Scientist: The target is rubredoxin from Dubosiella newyorkensis, and the binder is an antibody Fv, numbered sequentially along each chain.

Target: MEAFDTAVQLEPKTDVWVCTVCGWMYDPKLGLPAKGIEPGTSFEDLPYDFVCPLCHAPKSDFVMKVEVNPDDGGESITNA

Starting design: VH: EVQLQQSGTVLARPGASVKMSCEASGYKFTNRIIHWVKQRPGQGLEWIGAIIPFSGHISYIQKFKGKAKLTAVTSTTSVYMELSSLTNEDSAVYYCTLSGEDVSFAYWGQGTLVTVSA VL: EIVLTQSPVTLSVTPGDSVSLSCRASRDISTDLHWFQQTSHESPRLLIKYASQSLSGIPSRFSGSGSGTDFTLSINSVETEDFGMYFCQQDAKKDYTFGGGTKLEIK

Predicted complex (target, then binder):
């Protein structure tokens, strides 16, 4: 029996995340090479025990920085 | 350029309280962590606690809970530490420090010397 | 609590000597170990971050190595301005701790 093979292509996430405790920003383009986190690593891919390097707040205290877009209606023909 | 200017030397008697200041400049105040560190003569460095103006969060190591009190005034970019019930063991230099991009103790004030004597 | 033990307590050298200062952590702290210098009558200054990473404005004669529990600060060809205290510091945990220091003094 042939299993239906569905490969989900995940684009690298580049969203910046902000520590809600101290304001430190995790930018995936920069990573945190000092602690072995290479550039290009999304926040979601960080270990569950990742902490802010400045205040040690846990991952759950970070929020995604949302870029304000004046036209946030967001419906384009590319949304099938 | 980041600068931390601390208040001057304090001479105090046992049982008194002292309040010292740390004025920080050369950066946006709300994106900083200010730490306080104690250094007794001929001894190492001891972390006291931190104040985080961004969230208002304040933390202390257990030894200094009830001994030290940290406050901040956002309109003046100043942070204060009050030490209460002073004893000879409180005689030390007290540093304020400021976090950098990825380290906690990147910038240091010049220190405030506190001398407690009868 | 993570205890940092520095050795030797005192190191007496002649300018031009090369030296190594040791910092040993009571548990694995990966590379979350930083080195500070405190010369006479001055505040500490950061020399090396994250065990081995150099900093702008710090002479290249200072270098660091190690990971886990054993860390070394090396000074290649000590200069007269290098005499003073050296501290290691960890921030693998929120309760930041410093080592007891190594005094580098002139022989």
């Amino acid at each position: 029996m042939e299993a239906f093979d569905t490969a989900v292509q995940l684009e690298p996430k580049t969203d910046v995340w902000v520590c809600t405790v101290c304001g430190w920003m995790y930018d995936p383009k920069l990573g945190l090479p000092a602690k072995g986190i290479e550039p290009g690593t999304s926040f979601e891919d960080l270990p569950y025990d990742f902490v802010c390097p400045l205040c040690h707040a846990p991952k759950s205290d970070f929020v995604m920085k949302v870029e304000v877009n004046p036209d946030d209606g967001g419906e384009s023909i590319t949304n099938a | 350029e980041v600068q931390l200017q601390q208040s001057g030397t304090v001479l105090a008697r046992p049982g008194a309280s002292v309040k010292m200041s740390c004025e920080a400049s050369g950066y946006k105040f709300t994106n900083r962590i200010i730490h306080w560190v104690k250094q007794r003569p001929g001894q190492g460095l001891e972390w006291i606690g931190a104040i985080i103006p961004f969230s208002g969060h304040i933390s202390y190591i257990q030894k200094f809970k009830g001994k030290a009190k940290l406050t901040a005034v956002t309109s003046t970019t100043s942070v204060y530490m009050e030490l209460s019930s002073l004893t000879n063991e409180d005689s030390a230099v007290y540093y304020c420090t400021l976090s950098g991009e990825d380290v906690s103790f990147a910038y240091w004030g010049q220190g405030t010397l506190v001398t407690v004597s009868a | 609590e993570i205890v940092l033990t520095q050795s030797p307590v005192t190191l007496s050298v002649t300018p031009g000597d090369s030296v190594s200062l040791s910092c040993r952590a009571s548990r694995d702290i990966s590379t979350d170990l930083h080195w500070f210098q405190q010369t006479s009558h001055e505040s500490p200054r950061l020399l090396i971050k994250y065990a081995s990473q150099s900093l702008s404005g710090i002479p290249s004669r200072f270098s660091g190595s190690g990971s886990g529990t054993d860390f070394t600060l090396s000074i290649n060809s000590v200069e007269t301005e290098d005499f003073g205290m050296y501290f290691c510091q960890q921030d693998a945990k929120k309760d930041y701790t410093f080592g007891g220091g190594t005094k580098l003094e002139i022989k």

Where is the site?

Colleague: It spans target strand residues such as G23 and W24, and loops including T20 to C22, L30 to K35, and P53 to H56. All structures and binding effects here are computed, not measured, and may be mistaken.

Scientist: The first step combines heavy-chain N31G and G100M with light-chain Q53R. N31 and G100 graze target C22 and L54, respectively; Q53 rests on target A34 and hydrogen-bonds to its backbone. Does this reduce affinity?

Colleague: Yes, predicted affinity falls sharply, and no reliable pose emerges. Losing the glutamine's bond or crowding the glycine's space could be responsible. The starting design remains the incumbent, our best so far.

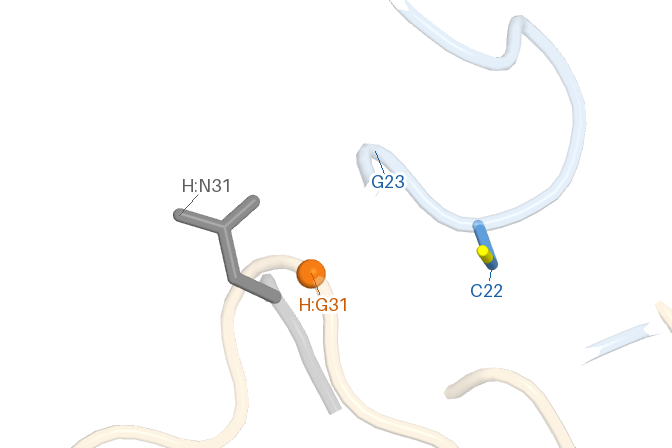
Heavy-chain N31G overlaid on the incumbent's pose near target C22 and G23, with old side chains gray, new ones orange and target residues blue. In every panel, a dashed line is a polar contact in that particular model; a bond that most other predictions lack is treated as absent in the text.

Scientist: Heavy-chain F54 lies against target T20, C22 and G23, while light-chain A92 brushes target H56. How would F54R with A92Y fare?

Colleague: Likely far worse than the incumbent, with no dependable placement. Charged, flexible arginine may be a poor replacement for a flat ring against this turn, though A92Y could also contribute.

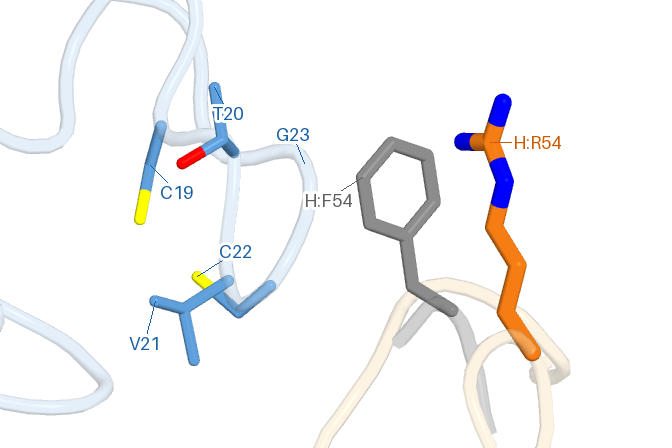
Heavy-chain F54R overlaid on the incumbent's pose beside target C19 to G23.

Scientist: On the heavy chain, S55 and E101 hydrogen-bond to target V21 and W24, respectively, and S104 skims target P53 and L54. Do S55N, E101G and S104P make a weaker binder?

Colleague: Yes, much weaker in the prediction, with contacts unresolved. Glycine frees a backbone and proline restricts it, so together they may distort CDR-H3.

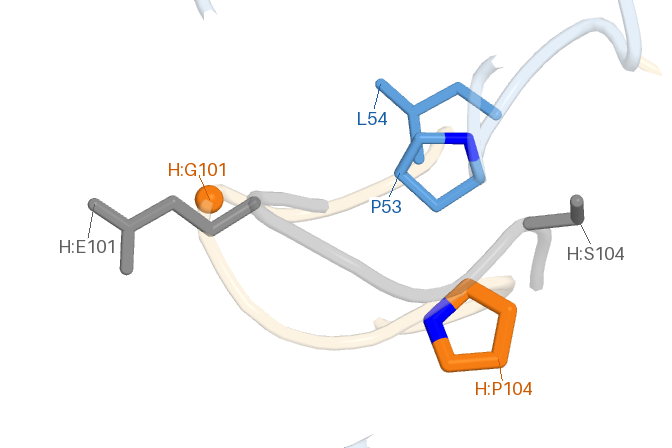
Heavy-chain E101G and S104P overlaid on the incumbent's pose near target P53 and L54.

Scientist: What's the verdict on heavy-chain F54R and S99G with light-chain K94S? F54 covers the target's C22 turn, S99 meets target L54, and K94 meets target H56.

Colleague: Unfavorable: far weaker predicted binding and no trustworthy pose. Suspicion falls on F54R again, but it is never tested alone.

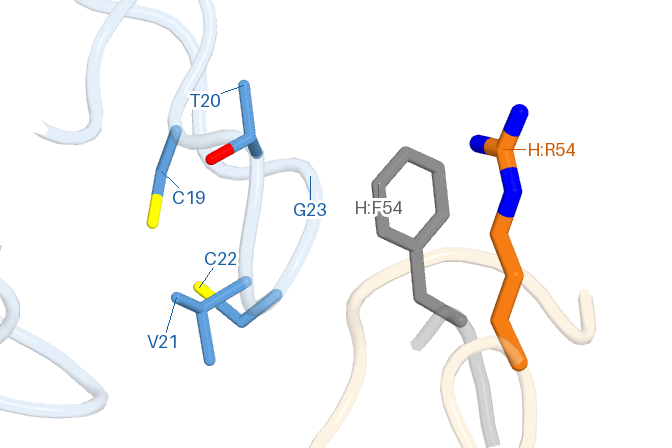
Heavy-chain F54R superimposed on the incumbent's pose at target C19 to G23.

Scientist: Light-chain D91 hydrogen-bonds through its backbone to target H56. Light-chain Y96 leans on that histidine and bonds to target L54's backbone. Could D91E with Y96E cost some grip?

Colleague: Yes, the modelled grip loosens greatly, leaving the placement uncertain. Glutamate at 96 offers neither a ring nor a hydroxyl donor, which may matter.

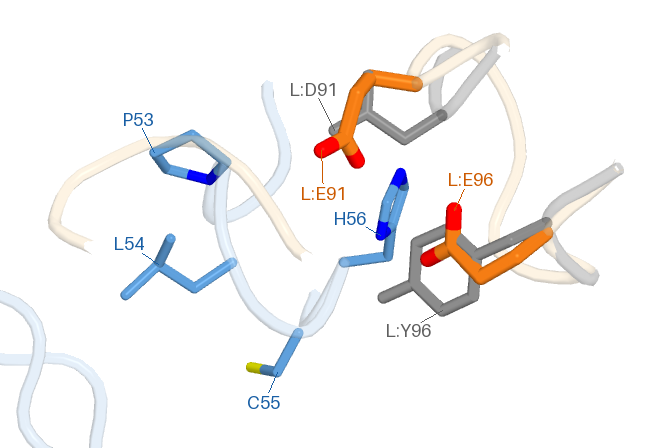
Light-chain D91E and Y96E overlaid on the incumbent's pose beside target P53 to H56.

Scientist: Would heavy-chain F54V, S99Q and S104G be preferred over the incumbent? The phenylalanine covers the target's C22 turn, and both serines adjoin target L54.

Colleague: No, the incumbent is expected to bind far better. Without a credible pose, I can only suggest that valine covers too little or glutamine needs too much room.

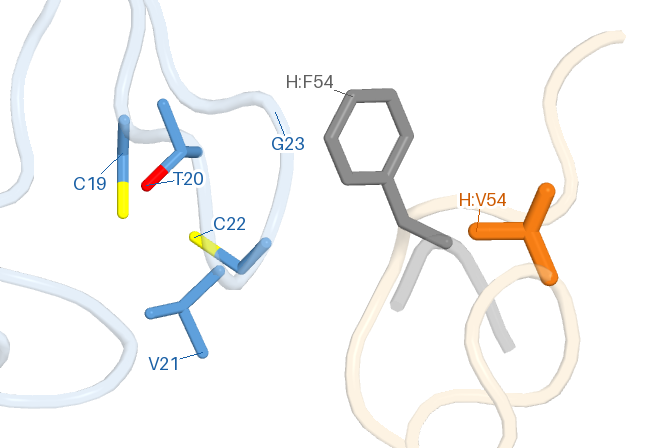
Heavy-chain F54V overlaid on the incumbent's pose beside target C19 to G23.

Scientist: Back at the light-chain pair holding target H56 and L54, does D91E with Y96F reduce affinity?

Colleague: Yes, computed affinity drops steeply, with no clear pose. Keeping the ring is not enough here: the missing hydroxyl, the longer acid at 91, or both may hurt.

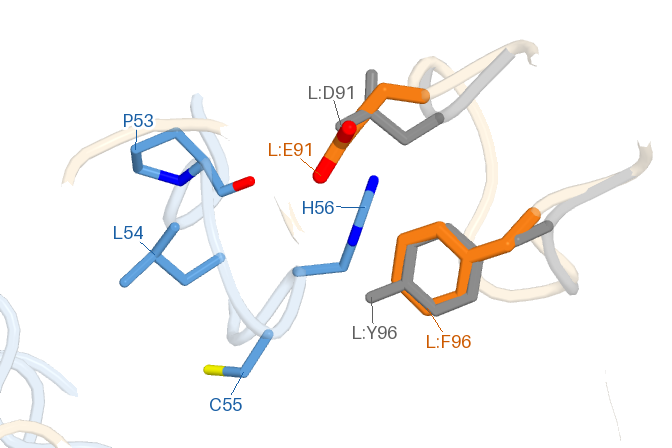
Light-chain Y96F and D91E overlaid on the incumbent's pose near target P53 to H56.

Scientist: Heavy-chain S55 bonds to the target backbone at V21, and light-chain Y96 at L54. How would the binder fare with S55Y and Y96G?

Colleague: Likely much worse, and its position is unresolved. Glycine removes the hydroxyl that reaches target L54, while tyrosine may be too bulky to reproduce serine's bond.

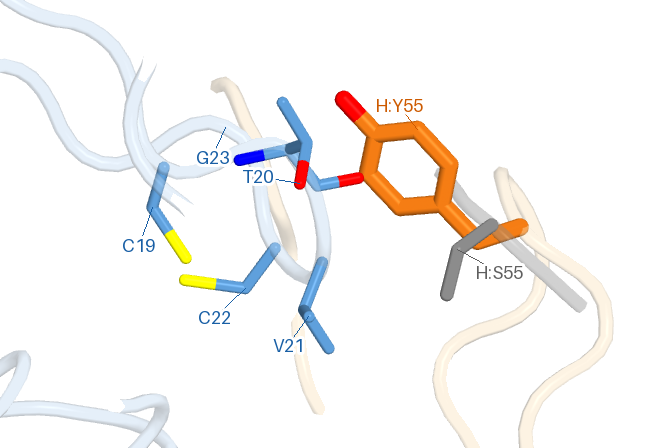
Heavy-chain S55Y overlaid on the incumbent's pose beside target C19 to G23.

Scientist: Do heavy-chain N31W, V103G and S104Y weaken binding? The original residues make only glancing contact, N31 with target C22 and the others around target L54.

Colleague: Yes, predicted binding is far weaker, without a settled pose. Light contact need not mean there is room for large rings.

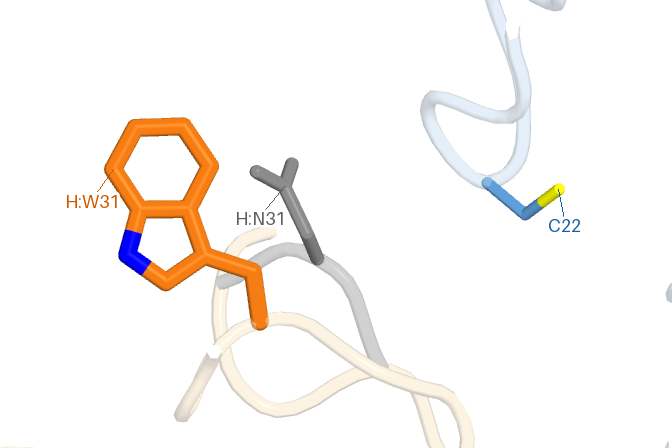
Heavy-chain N31W overlaid on the incumbent's pose near target C22.

Scientist: What's the verdict on heavy-chain S99G with light-chain Y96V? Both original residues engage target L54.

Colleague: Unfavorable: much weaker computed binding, with no reliable contacts to inspect. These substitutions plausibly strip both packing and a hydrogen bond from that leucine.

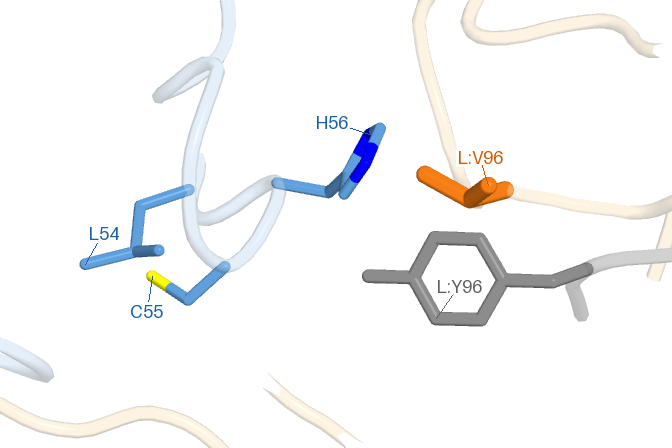
Light-chain Y96V beside target L54, C55 and H56.

Scientist: Could heavy-chain H57Y and S104I with light-chain Y50G cost grip? H57 has no lasting contact, S104 grazes target P53 and L54, and Y50 lies against target A34 and K35.

Colleague: Yes, the predicted grip loosens severely and the pose is uncertain. Losing Y50's broad ring is one possible cause. The incumbent is still the starting design.

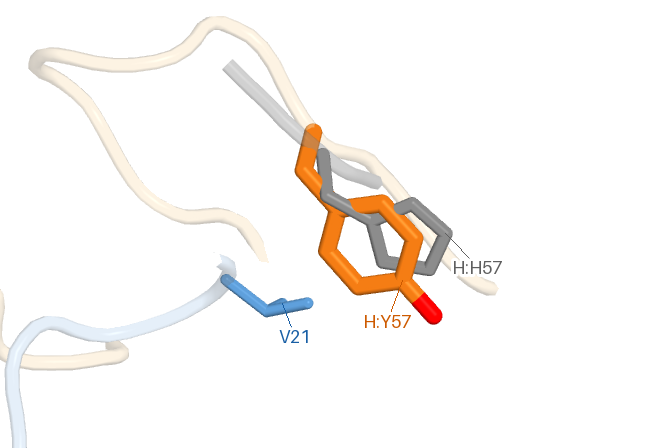
Heavy-chain H57Y overlaid on the incumbent's pose near target V21.

Scientist: Would heavy-chain F29L and E101Y with light-chain K93D be preferred? F29 has no steady contact, E101 bonds through its backbone to target W24, and K93 brushes target H56.

Colleague: Yes, this variant is predicted to bind better and becomes the incumbent. The pose shifts. Y101 keeps the backbone bond, nestles against target W24, L30 and L32, and hydrogen-bonds to target G31's backbone. L29 and D93 gain no contacts. An aromatic ring probably suits that hydrophobic patch better than a carboxylate, though this step isolates no substitution.

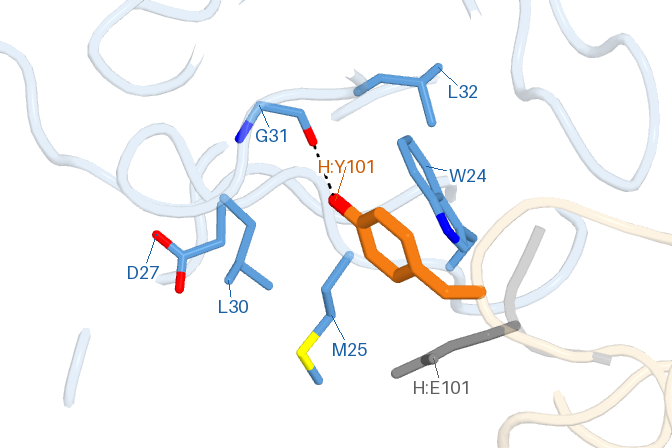
Heavy-chain E101Y among target W24, L30, G31 and L32.

Scientist: Do light-chain L55M and K94D reduce affinity? L55 makes no consistent contact, while K94 rests against target H56.

Colleague: No, predicted affinity increases, and both carry forward. D94 hydrogen-bonds to target H56, and light-chain D91 gains another bond to it. M55 remains unengaged. Short carboxylates can accept hydrogen bonds from histidine, a likely explanation, although an indirect effect of M55 is possible.

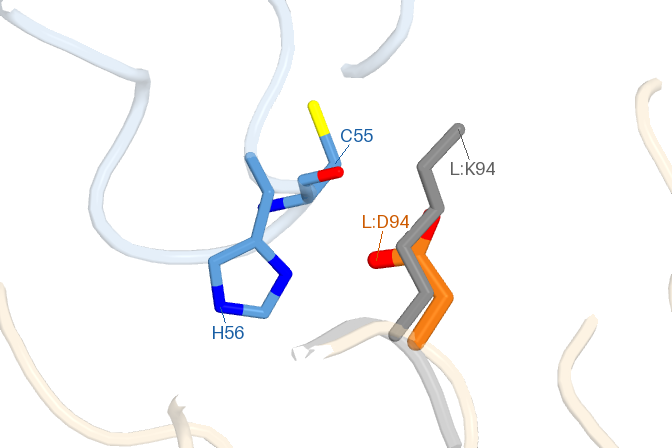
Light-chain K94D beside target C55 and H56.

Scientist: How would heavy-chain Y101M with light-chain D91L fare? Y101 covers the target's W24 patch, and D91 holds target H56.

Colleague: Likely worse than the incumbent, which stays. Both positions keep the bonds made by their own backbones, but the patch packing, the bond to target G31 and the extra bond to H56 disappear. Light-chain Y96 loses its bond to target L54, while heavy-chain S104 gains one. Hydrophobicity alone seems unable to replace the ring and polar groups.

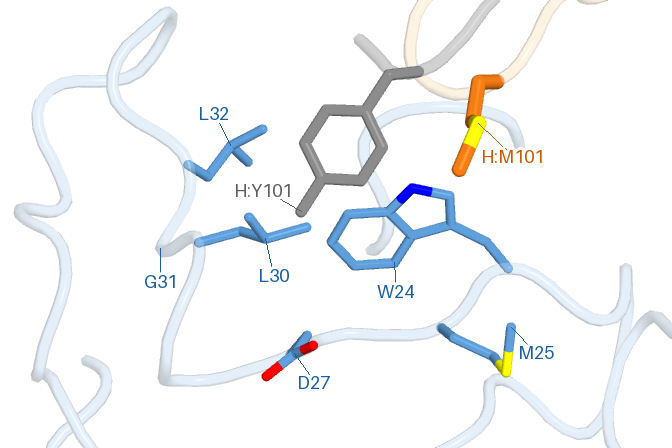
Heavy-chain Y101M among target W24, L30, G31 and L32.

Scientist: Does heavy-chain I33D with light-chain D32E and D94V make a weaker binder? I33 sits against target C22, L54 and C55, D32 forms a salt bridge with target K35, and D94 bonds to target H56.

Colleague: Yes, far weaker by prediction, so none is kept. In a shifted pose, D33 only grazes target C22 and G23. E32 retains the bridge and touches target H56, while V94 trades its hydrogen bond for contact with target V21 and C55. Putting charge against a nonpolar surface and losing the histidine bond probably outweigh those additions.

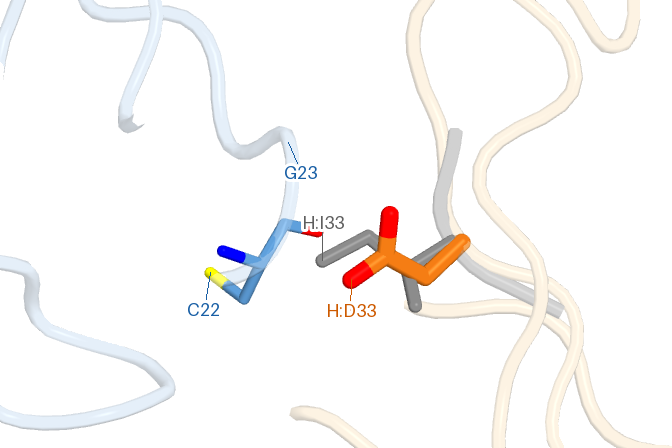
Heavy-chain I33D near target C22 and G23, with the old binder overlaid on the new pose.

Scientist: What's the verdict on heavy-chain S55N and S99N? S55 touches target V21 and bonds to its backbone, and S99 meets target L54.

Colleague: Favorable: stronger predicted binding, giving a new incumbent. N55 bonds to the backbones of target T20 and V21, and N99 still meets L54. Heavy-chain F54 gains target V18, although heavy-chain N31, I33 and I52 lose some packing. Asparagine's amide may match the exposed backbone better, but either substitution could contribute. The earlier loss involving S55N may therefore reflect its companions or the different background.

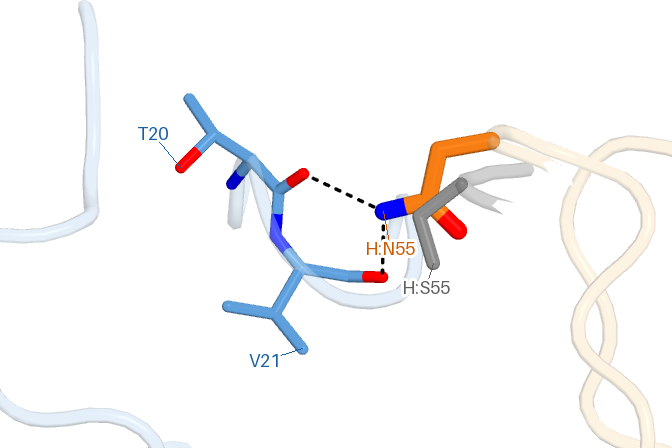
Heavy-chain S55N beside target T20 and V21.

Scientist: Which design is best overall?

Colleague: This one, carrying heavy-chain F29L, S55N, S99N and E101Y with light-chain L55M, K93D and K94D. It is predicted to bind far better than the start, with moderate confidence in its interface.

Final design: VH: EVQLQQSGTVLARPGASVKMSCEASGYKLTNRIIHWVKQRPGQGLEWIGAIIPFNGHISYIQKFKGKAKLTAVTSTTSVYMELSSLTNEDSAVYYCTLNGYDVSFAYWGQGTLVTVSA VL: EIVLTQSPVTLSVTPGDSVSLSCRASRDISTDLHWFQQTSHESPRLLIKYASQSMSGIPSRFSGSGSGTDFTLSINSVETEDFGMYFCQQDADDDYTFGGGTKLEIK

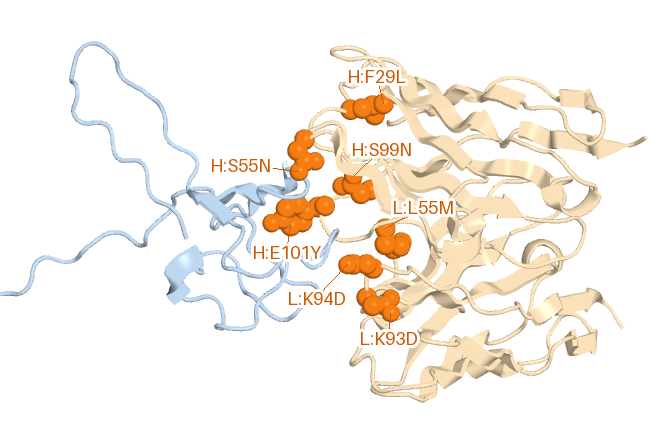
The final complex, with the target pale blue, the binder pale orange and side chains changed from the start as orange spheres.

Scientist: What does this target want from a binder?

Colleague: On the heavy chain, the predictions favor tyrosine at 101 for the target's W24 patch, nonpolar side chains at 33, 52 and 54 around target C22, and short amides at 55 and 99 beside target V21 and L54. On the light chain, they favor aspartates at 91 and 94 for target H56, and tyrosine at 96 for target L54's backbone. An acid at 32, a ring at 50 and glutamine at 53 hold the target's A34 and K35.

They disfavor charging the nonpolar contacts, stripping interface aromatics, and swapping the histidine's polar partners for hydrophobic ones. Because every step combines substitutions, each single-position preference remains an inference.